Biochemist: What are the two sequences?

The target, a flavin reductase from Eubacteriales: MSLKKVEFNRYLKDAVEQLPKGAFLCTKDGDKENVMAVGWGAFGSMWGRPLAMIAVRPSRYSRELIDKTGVFTLSIPFNQSQKDTLNFCGSYSGREKDKFAEPSLIKGKGQTLDLPVIENCQLFYECRVITKQEFTPEKLDTAIKEMYYPHDDYHIVYYAEILDSYILEDDYLK

The starting binder, a 75-residue minibinder: MNMALVEAFLDEFADEEYKYALEIMFNLAKKKGHEEAVEKIAKVLAEDGDDPEKVRELMIELIEKYGDEYLNALM

This is the structural model for those sequences.
Amino acid sequence: MSLKKVEFNRYLKDAVEQLPKGAFLCTKDGDKENVMAVGWGAFGSMWGRPLAMIAVRPSRYSRELIDKTGVFTLSIPFNQSQKDTLNFCGSYSGREKDKFAEPSLIKGKGQTLDLPVIENCQLFYECRVITKQEFTPEKLDTAIKEMYYPHDDYHIVYYAEILDSYILEDDYLK
Amino acid sequence: MNMALVEAFLDEFADEEYKYALEIMFNLAKKKGHEEAVEKIAKVLAEDGDDPEKVRELMIELIEKYGDEYLNALM
């Protein structure tokens, strides 16, 4: 399997199309590793840097790890949309589950940051947080607030520099 | 549907957060006119809203039936 370093914007159309369907966000603090799905965000340029912006609710477990370490990876799964439905029975241990024990997630290692990636994805960004911003609820569009924030928990938007971007060359072109 | 993404997402929740997430799905179902979903969500919230396993089970059912839009609404 061959990783190929690319400019952050080379496959950005594909990244933006997949994002609302989900991407894997990985974090690590010492021996504590985590993965979650994110789907609210943007890509662009600020401060002369390629940027990934992701929104994460304060209640999410990964938020604590991002705040402490200031780094994360995004693994973007282009070929995963056709998996069969899984049956769930009796498991809801949530935040204490070892998510990397899930057989459909193949844990890999970042090329630049000491962080996990999900190796069975096709596009990867390794990111370092520059700043974060919380919404001012009084300024938020009323329909958005009513729809997505009935119990508060307003997203934190992380503005992160993309330090590394690469594809899984043999799998991406498919 | 990428169920690995769904599991990675739902496993972020503390037990009490499942009820709140299902309420967001409730808002989405009402906006979209998904009447069967509205009825199922209302029943689970009323009868089993504090049971994380039952709420999570319904959330997965809704994501499977109505697709990525229901997952995205929770993100």

And where do they meet?

Structural biologist: The binder's first helix lies across the target's Phe24, Met36 and Phe88, its second runs along the target's Met147 to His151, and its tail reaches the target's Trp40. Nothing here is measured in a lab; structures and outcomes alike are computed. Each round mutates the best binder so far, the reference.

Biochemist: With alanine in place of Glu12 and phenylalanine in place of Leu28, does the binder hold on more tightly?

Structural biologist: Seemingly not; its predicted grip stays similar. Ala12 gives up hydrogen bonds to the target's Asn34, Tyr61 and Ser62 and a salt bridge with Lys99, while Phe28 only grazes the target's Met147. A new salt bridge from binder Glu17 to target Arg60 may compensate.

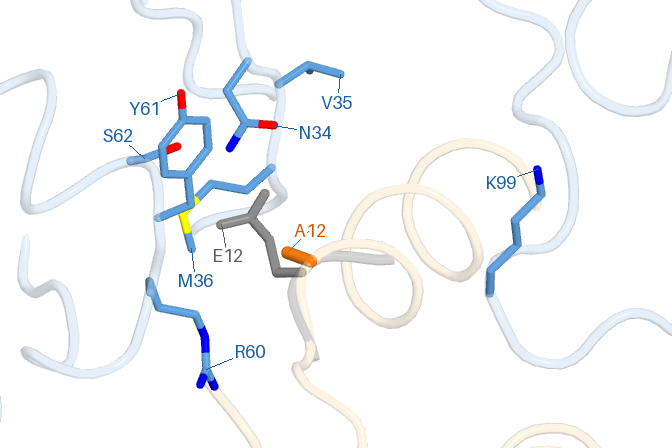
Alanine in place of Glu12 near target Asn34, Ser62 and Lys99, with the old side chain gray, the new orange and target residues blue. Each close-up shows one of several predicted models, with close polar atoms joined by dashes; the text follows the consensus of the predictions, so the two can differ.

Biochemist: Alanine in place of Leu5, serine in place of Glu12, valine in place of Ile60: good or bad for binding?

Structural biologist: Neither; predicted binding holds steady. The binder shifts, Ala5 leaves the patch around target Phe24, Ser12 loses glutamate's polar network, and Val60 leaves target Phe88. The contacts don't explain this tolerance.

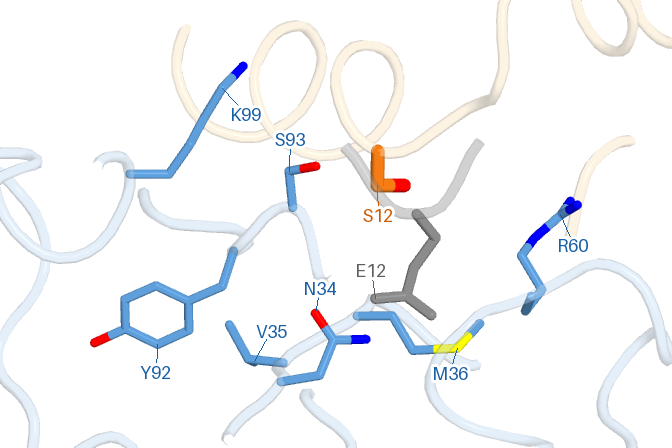
Serine in place of Glu12, with target Asn34, Tyr92 and Lys99.

Biochemist: Do lysine in place of Ala4, aspartate in place of Glu23 and phenylalanine in place of Pro52 bind more tightly than the reference?

Structural biologist: No, about as tightly in the prediction. Lys4 reaches the target's Ser104 backbone, Asp23 keeps the hydrogen bond to target His151, and Phe52 finds no lasting partner. Binder Asp11 loses its salt bridge with target Lys97, perhaps offsetting any gain.

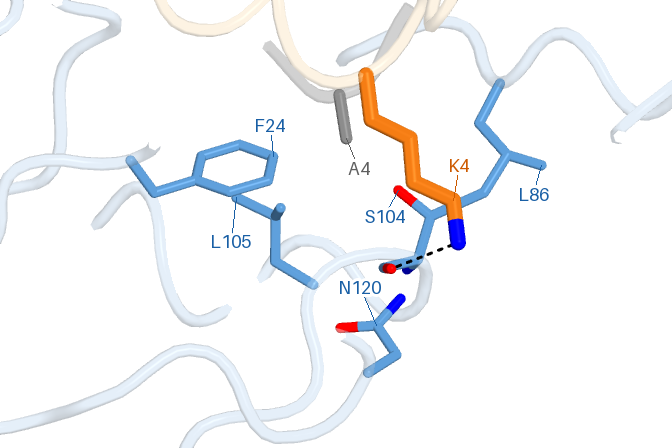
Lysine in place of Ala4, with target Phe24, Leu86 and Ser104.

Biochemist: Do phenylalanine in place of Tyr18 and serine in place of Glu23 tighten the hold?

Structural biologist: Apparently not; the modelled grip is similar. Neither ring at position 18 steadily touches the target, and serine's hydroxyl still hydrogen-bonds to target His151, suggesting that contact needs no negative charge.

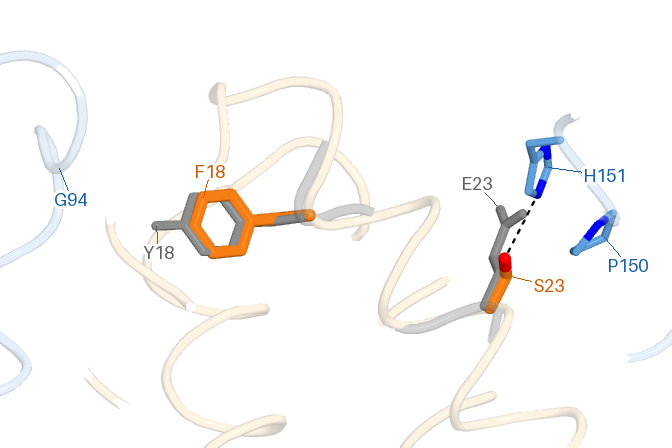
Serine in place of Glu23 and phenylalanine in place of Tyr18, with target Gly94 and His151.

Biochemist: Asparagine in place of Glu12, tryptophan in place of Ile24, aspartate in place of Ala73: good idea or bad?

Structural biologist: Bad; predicted binding drops sharply. No reliable arrangement emerges, so the new contacts are unknown. Position 12 has tolerated other changes, so I suspect bulky tryptophan where isoleucine fits against target Tyr148 and Pro150, or the new charge near target Trp40.

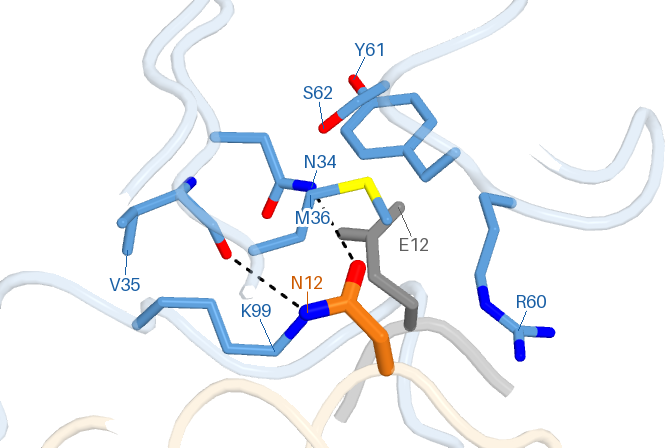
Asparagine in place of Glu12, with target Asn34, Ser62 and Lys99.

Biochemist: Do leucine in place of Asp15 and tyrosine in place of both Glu23 and Arg56 beat the reference?

Structural biologist: No, predicted affinity is about equal. Leu15 and Tyr56 both rest against target Tyr92, and Tyr56 also meets Phe88. Possibly balancing that, Tyr23 touches target His151 without a hydrogen bond, and binder Ile60 loses target Phe88.

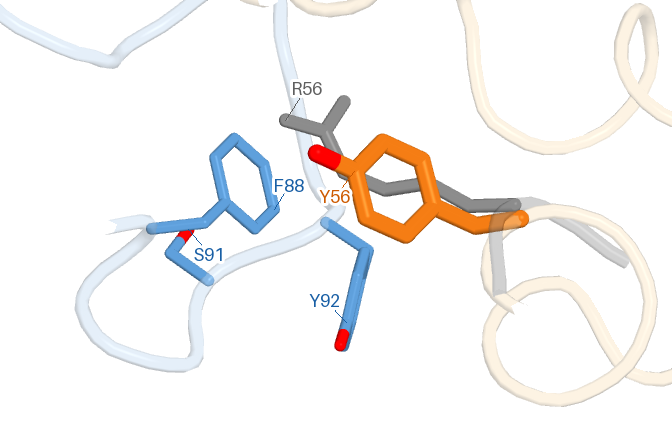
Tyrosine in place of Arg56, with target Phe88, Ser91 and Tyr92.

Biochemist: With phenylalanine in place of Ile24 and aspartate in place of Pro52, is the grip firmer?

Structural biologist: Seemingly not; the predicted grip loosens. Phe24 of the binder keeps target Tyr148 but trades Pro150 for Met147, so a flat ring may fit less well than a branched chain. Asp52, which makes no stable contact, could also contribute.

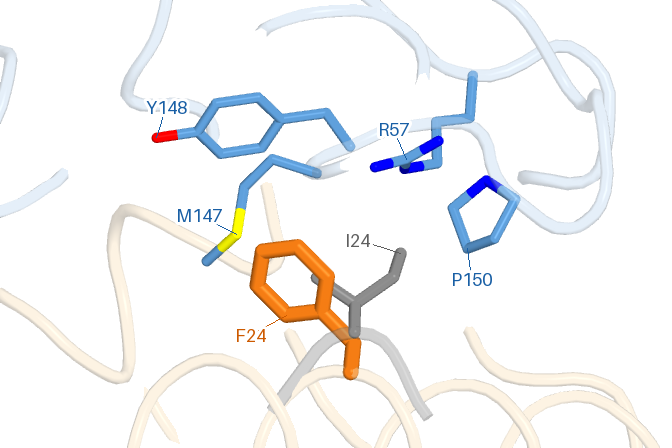
Phenylalanine in place of Ile24, with target Met147, Tyr148 and Pro150.

Biochemist: Aspartate in place of Met1, glutamate in place of Ala14: helpful or harmful?

Structural biologist: Harmful; computed binding drops. The original residues merely brush the target, near Gln80 and Arg95 respectively, and the acids gain nothing. Binder Ala4 and Ala8 lose hydrophobic contacts, so the first helix may sit less snugly.

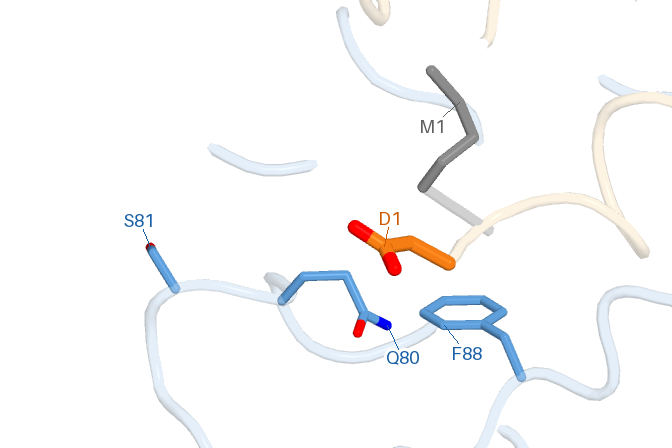
Aspartate in place of Met1, with target Gln80, Ser81 and Phe88.

Biochemist: Do isoleucine in place of Tyr20, lysine in place of Ile24 and valine in place of Glu53 bind more tightly?

Structural biologist: No, less tightly, the prediction says. Ile20 keeps target His151 and Val53 loses target Tyr92. Lys24 swaps hydrophobic packing for a probably repulsive position near target Arg57, and binder Asn27 loses its hydrogen bonds to the target's Glu146 and Met147 backbone.

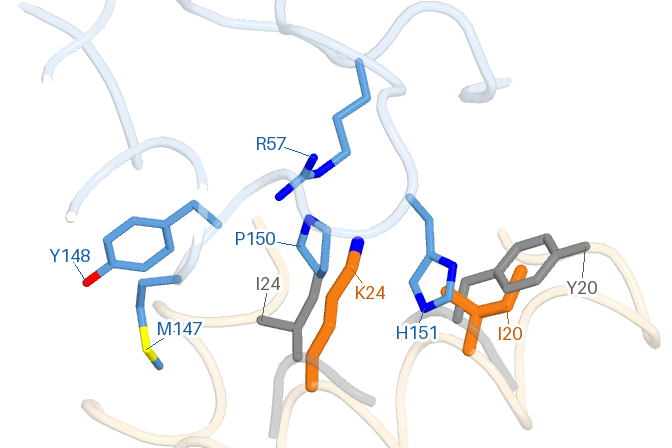
Lysine in place of Ile24 and isoleucine in place of Tyr20, with target Arg57, Tyr148 and His151.

Biochemist: Do tyrosine in place of Glu7, histidine in place of Glu17 and leucine in place of Tyr20 strengthen the hold?

Structural biologist: It seems not; the modelled grip stays similar. Tyr7 removes a negative charge beside target Glu102 and meets Phe88 and Cys89, while Leu20 keeps target His151. His17 forfeits a salt bridge with target Arg95, so gains and losses may cancel.

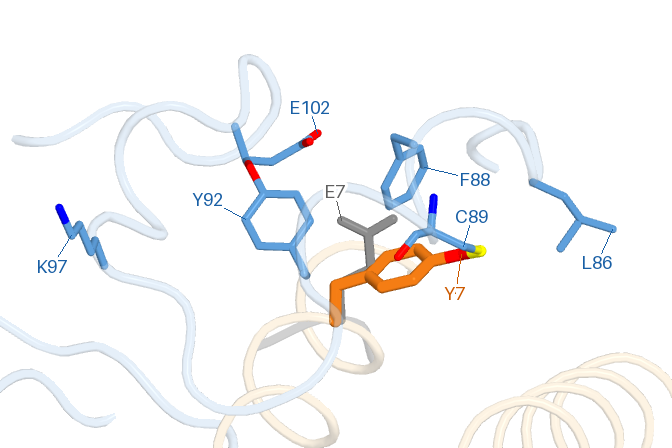
Tyrosine in place of Glu7, with target Phe88, Cys89 and Glu102.

Biochemist: Lysine in place of Glu7, tryptophan in place of Glu53: good or bad for binding?

Structural biologist: Good; predicted affinity rises, and both mutations enter the reference. Lys7 replaces a like charge near target Glu102 and lies against Leu86 and Phe88. Trp53 spreads its ring over target Cys89 as well as Tyr92. Either could be responsible.

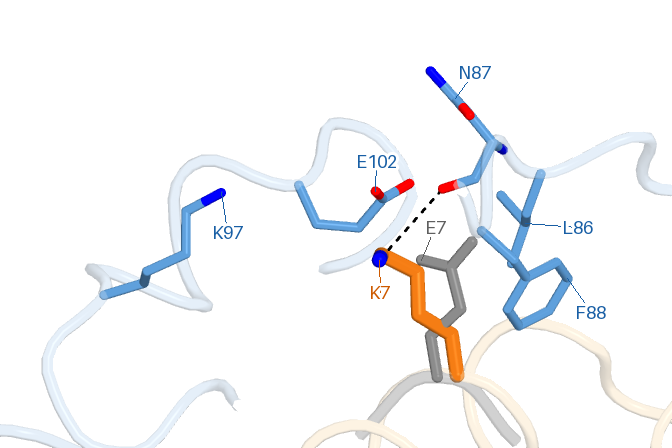
Lysine in place of Glu7, with target Leu86, Phe88 and Glu102.

Biochemist: Do alanine in place of Phe9, glutamate in place of Ala21 and lysine in place of Arg56 outdo that reference?

Structural biologist: Yes, predicted binding is far tighter, and all three carry forward. Ala9 withdraws a ring from target Arg60, and Glu21 forms a salt bridge with that arginine despite nearby target Asp153. Lys56 keeps target Phe88 but loses Tyr92. Perhaps the small alanine makes room for the bridge, though no mutation is isolated.

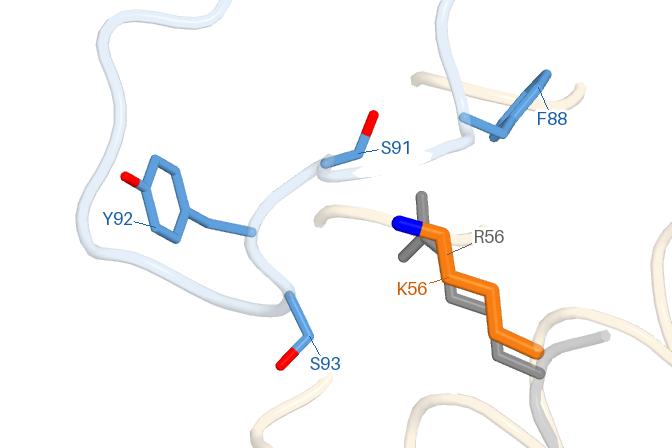
Lysine in place of Arg56, with target Phe88, Ser91 and Tyr92.

Biochemist: Do threonine in place of Tyr18, aspartate in place of Glu21 and isoleucine in place of Leu28 improve the grip?

Structural biologist: Seemingly not; the computed grip loosens. Asp21 still pairs with target Arg60, and position 18 remains without a steady partner. Binder Ile28 and Asn27 both lose packing against target Met147, a plausible cause.

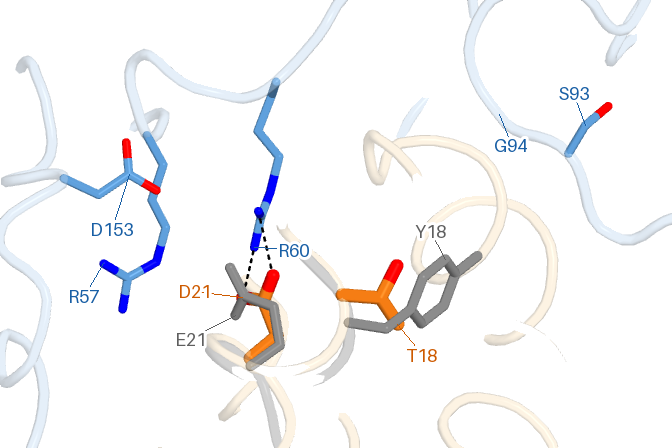
Aspartate in place of Glu21 and threonine in place of Tyr18, with target Arg60, Gly94 and Asp153.

Biochemist: Glutamate in place of Lys7, leucine in place of Tyr20, arginine in place of Glu23: good idea or bad?

Structural biologist: Bad; predicted binding falls steeply, and the binder shifts. Glu7 loses target Phe88 and Glu102, Leu20 spreads onto target Pro150 and Asp153, and Arg23 gives up target His151 for Pro150. Leu20 was tolerated earlier, which points toward the charge reversals.

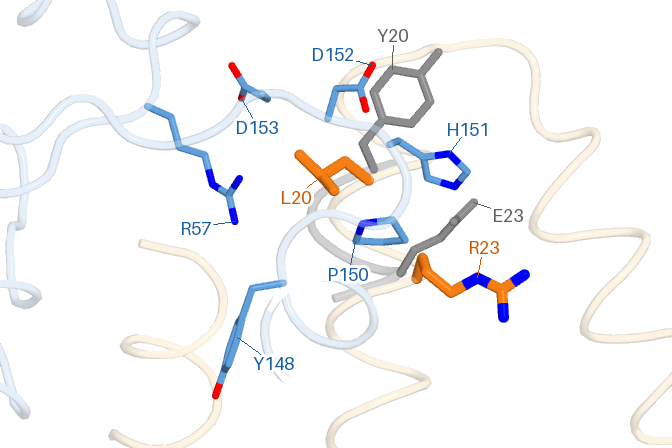
Leucine in place of Tyr20 and arginine in place of Glu23, with target Pro150, His151 and Asp153.

Biochemist: Do methionine in place of Lys7 and valine in place of Ile60 bind more tightly than the reference?

Structural biologist: No, about as tightly, as modelled. Met7 keeps target Phe88 and Glu102 and adds Leu105, while the shorter Val60 loses Phe88. Position 7 may therefore need a long side chain more than a positive charge.

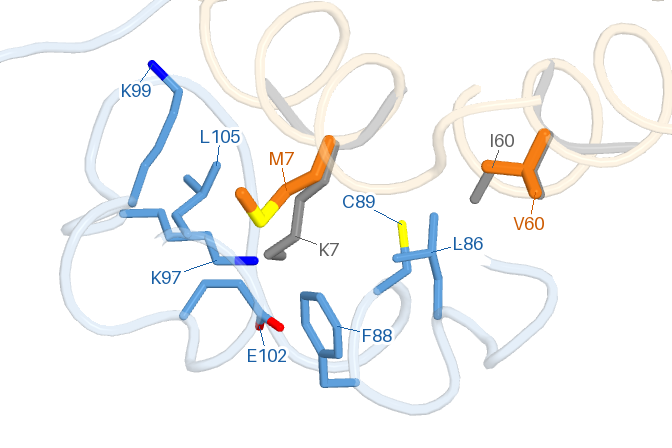
Methionine in place of Lys7 and valine in place of Ile60, with target Phe88, Glu102 and Leu105.

Biochemist: With alanine in place of Leu5 and asparagine in place of Tyr20, is the hold tighter?

Structural biologist: Apparently not; the predicted grip loosens. Ala5 retains target Phe24 but no longer reaches Gly22 or Ala23, and Asn20 offers target His151 less surface. Ala5 was tolerated earlier in a shifted binder, so the cause is uncertain.

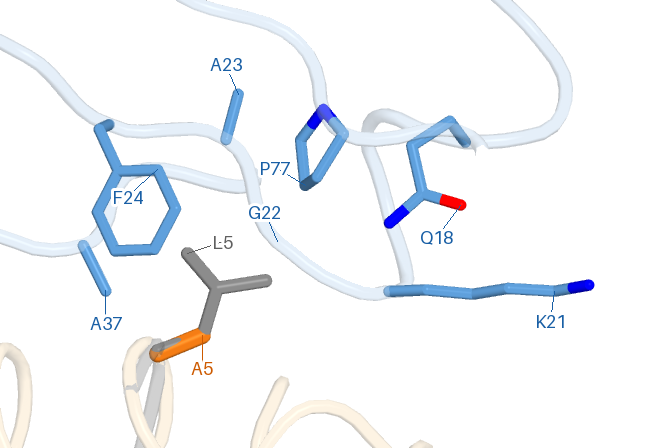
Alanine in place of Leu5, with target Gly22, Ala23 and Phe24.

Biochemist: Which design comes out best?

Structural biologist: The one carrying Lys7, Ala9, Glu21, Trp53 and Lys56, with a confidently modelled interface and far stronger predicted binding than the start.

Its sequence: MNMALVKAALDEFADEEYKYELEIMFNLAKKKGHEEAVEKIAKVLAEDGDDPWKVKELMIELIEKYGDEYLNALM

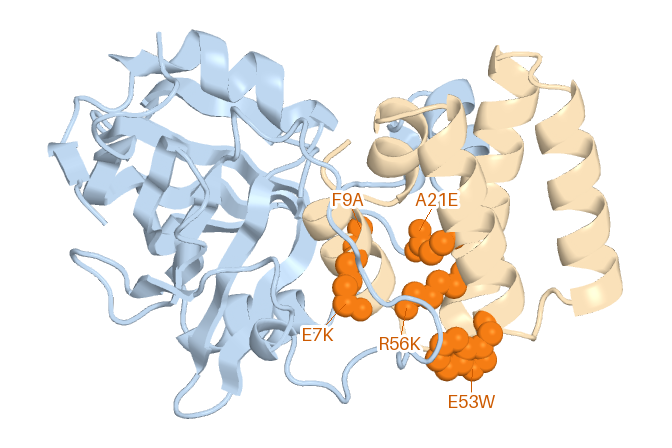
The final complex, with the target pale blue, the binder pale orange and side chains that differ from the start as orange spheres.

Biochemist: So what does this target want?

Structural biologist: The predictions favor a long lysine or methionine at binder position 7 against target Phe88 and Glu102, tryptophan at 53 against target Tyr92, and glutamate at 21 facing target Arg60, alongside a small residue at 9. These changes arrive in groups, so individual credit is tentative.

They also favor keeping the binder's Leu5 by target Phe24, Ile24 on target Tyr148 and Pro150, and Asn27 and Leu28 at target Met147. Position 23 accepts several partners for target His151, and binder Glu12, for all its hydrogen bonds, looks replaceable in the starting design. They argue against rings or lysine at 24, acids at 1 and 14 together, and combining glutamate at 7 with arginine at 23.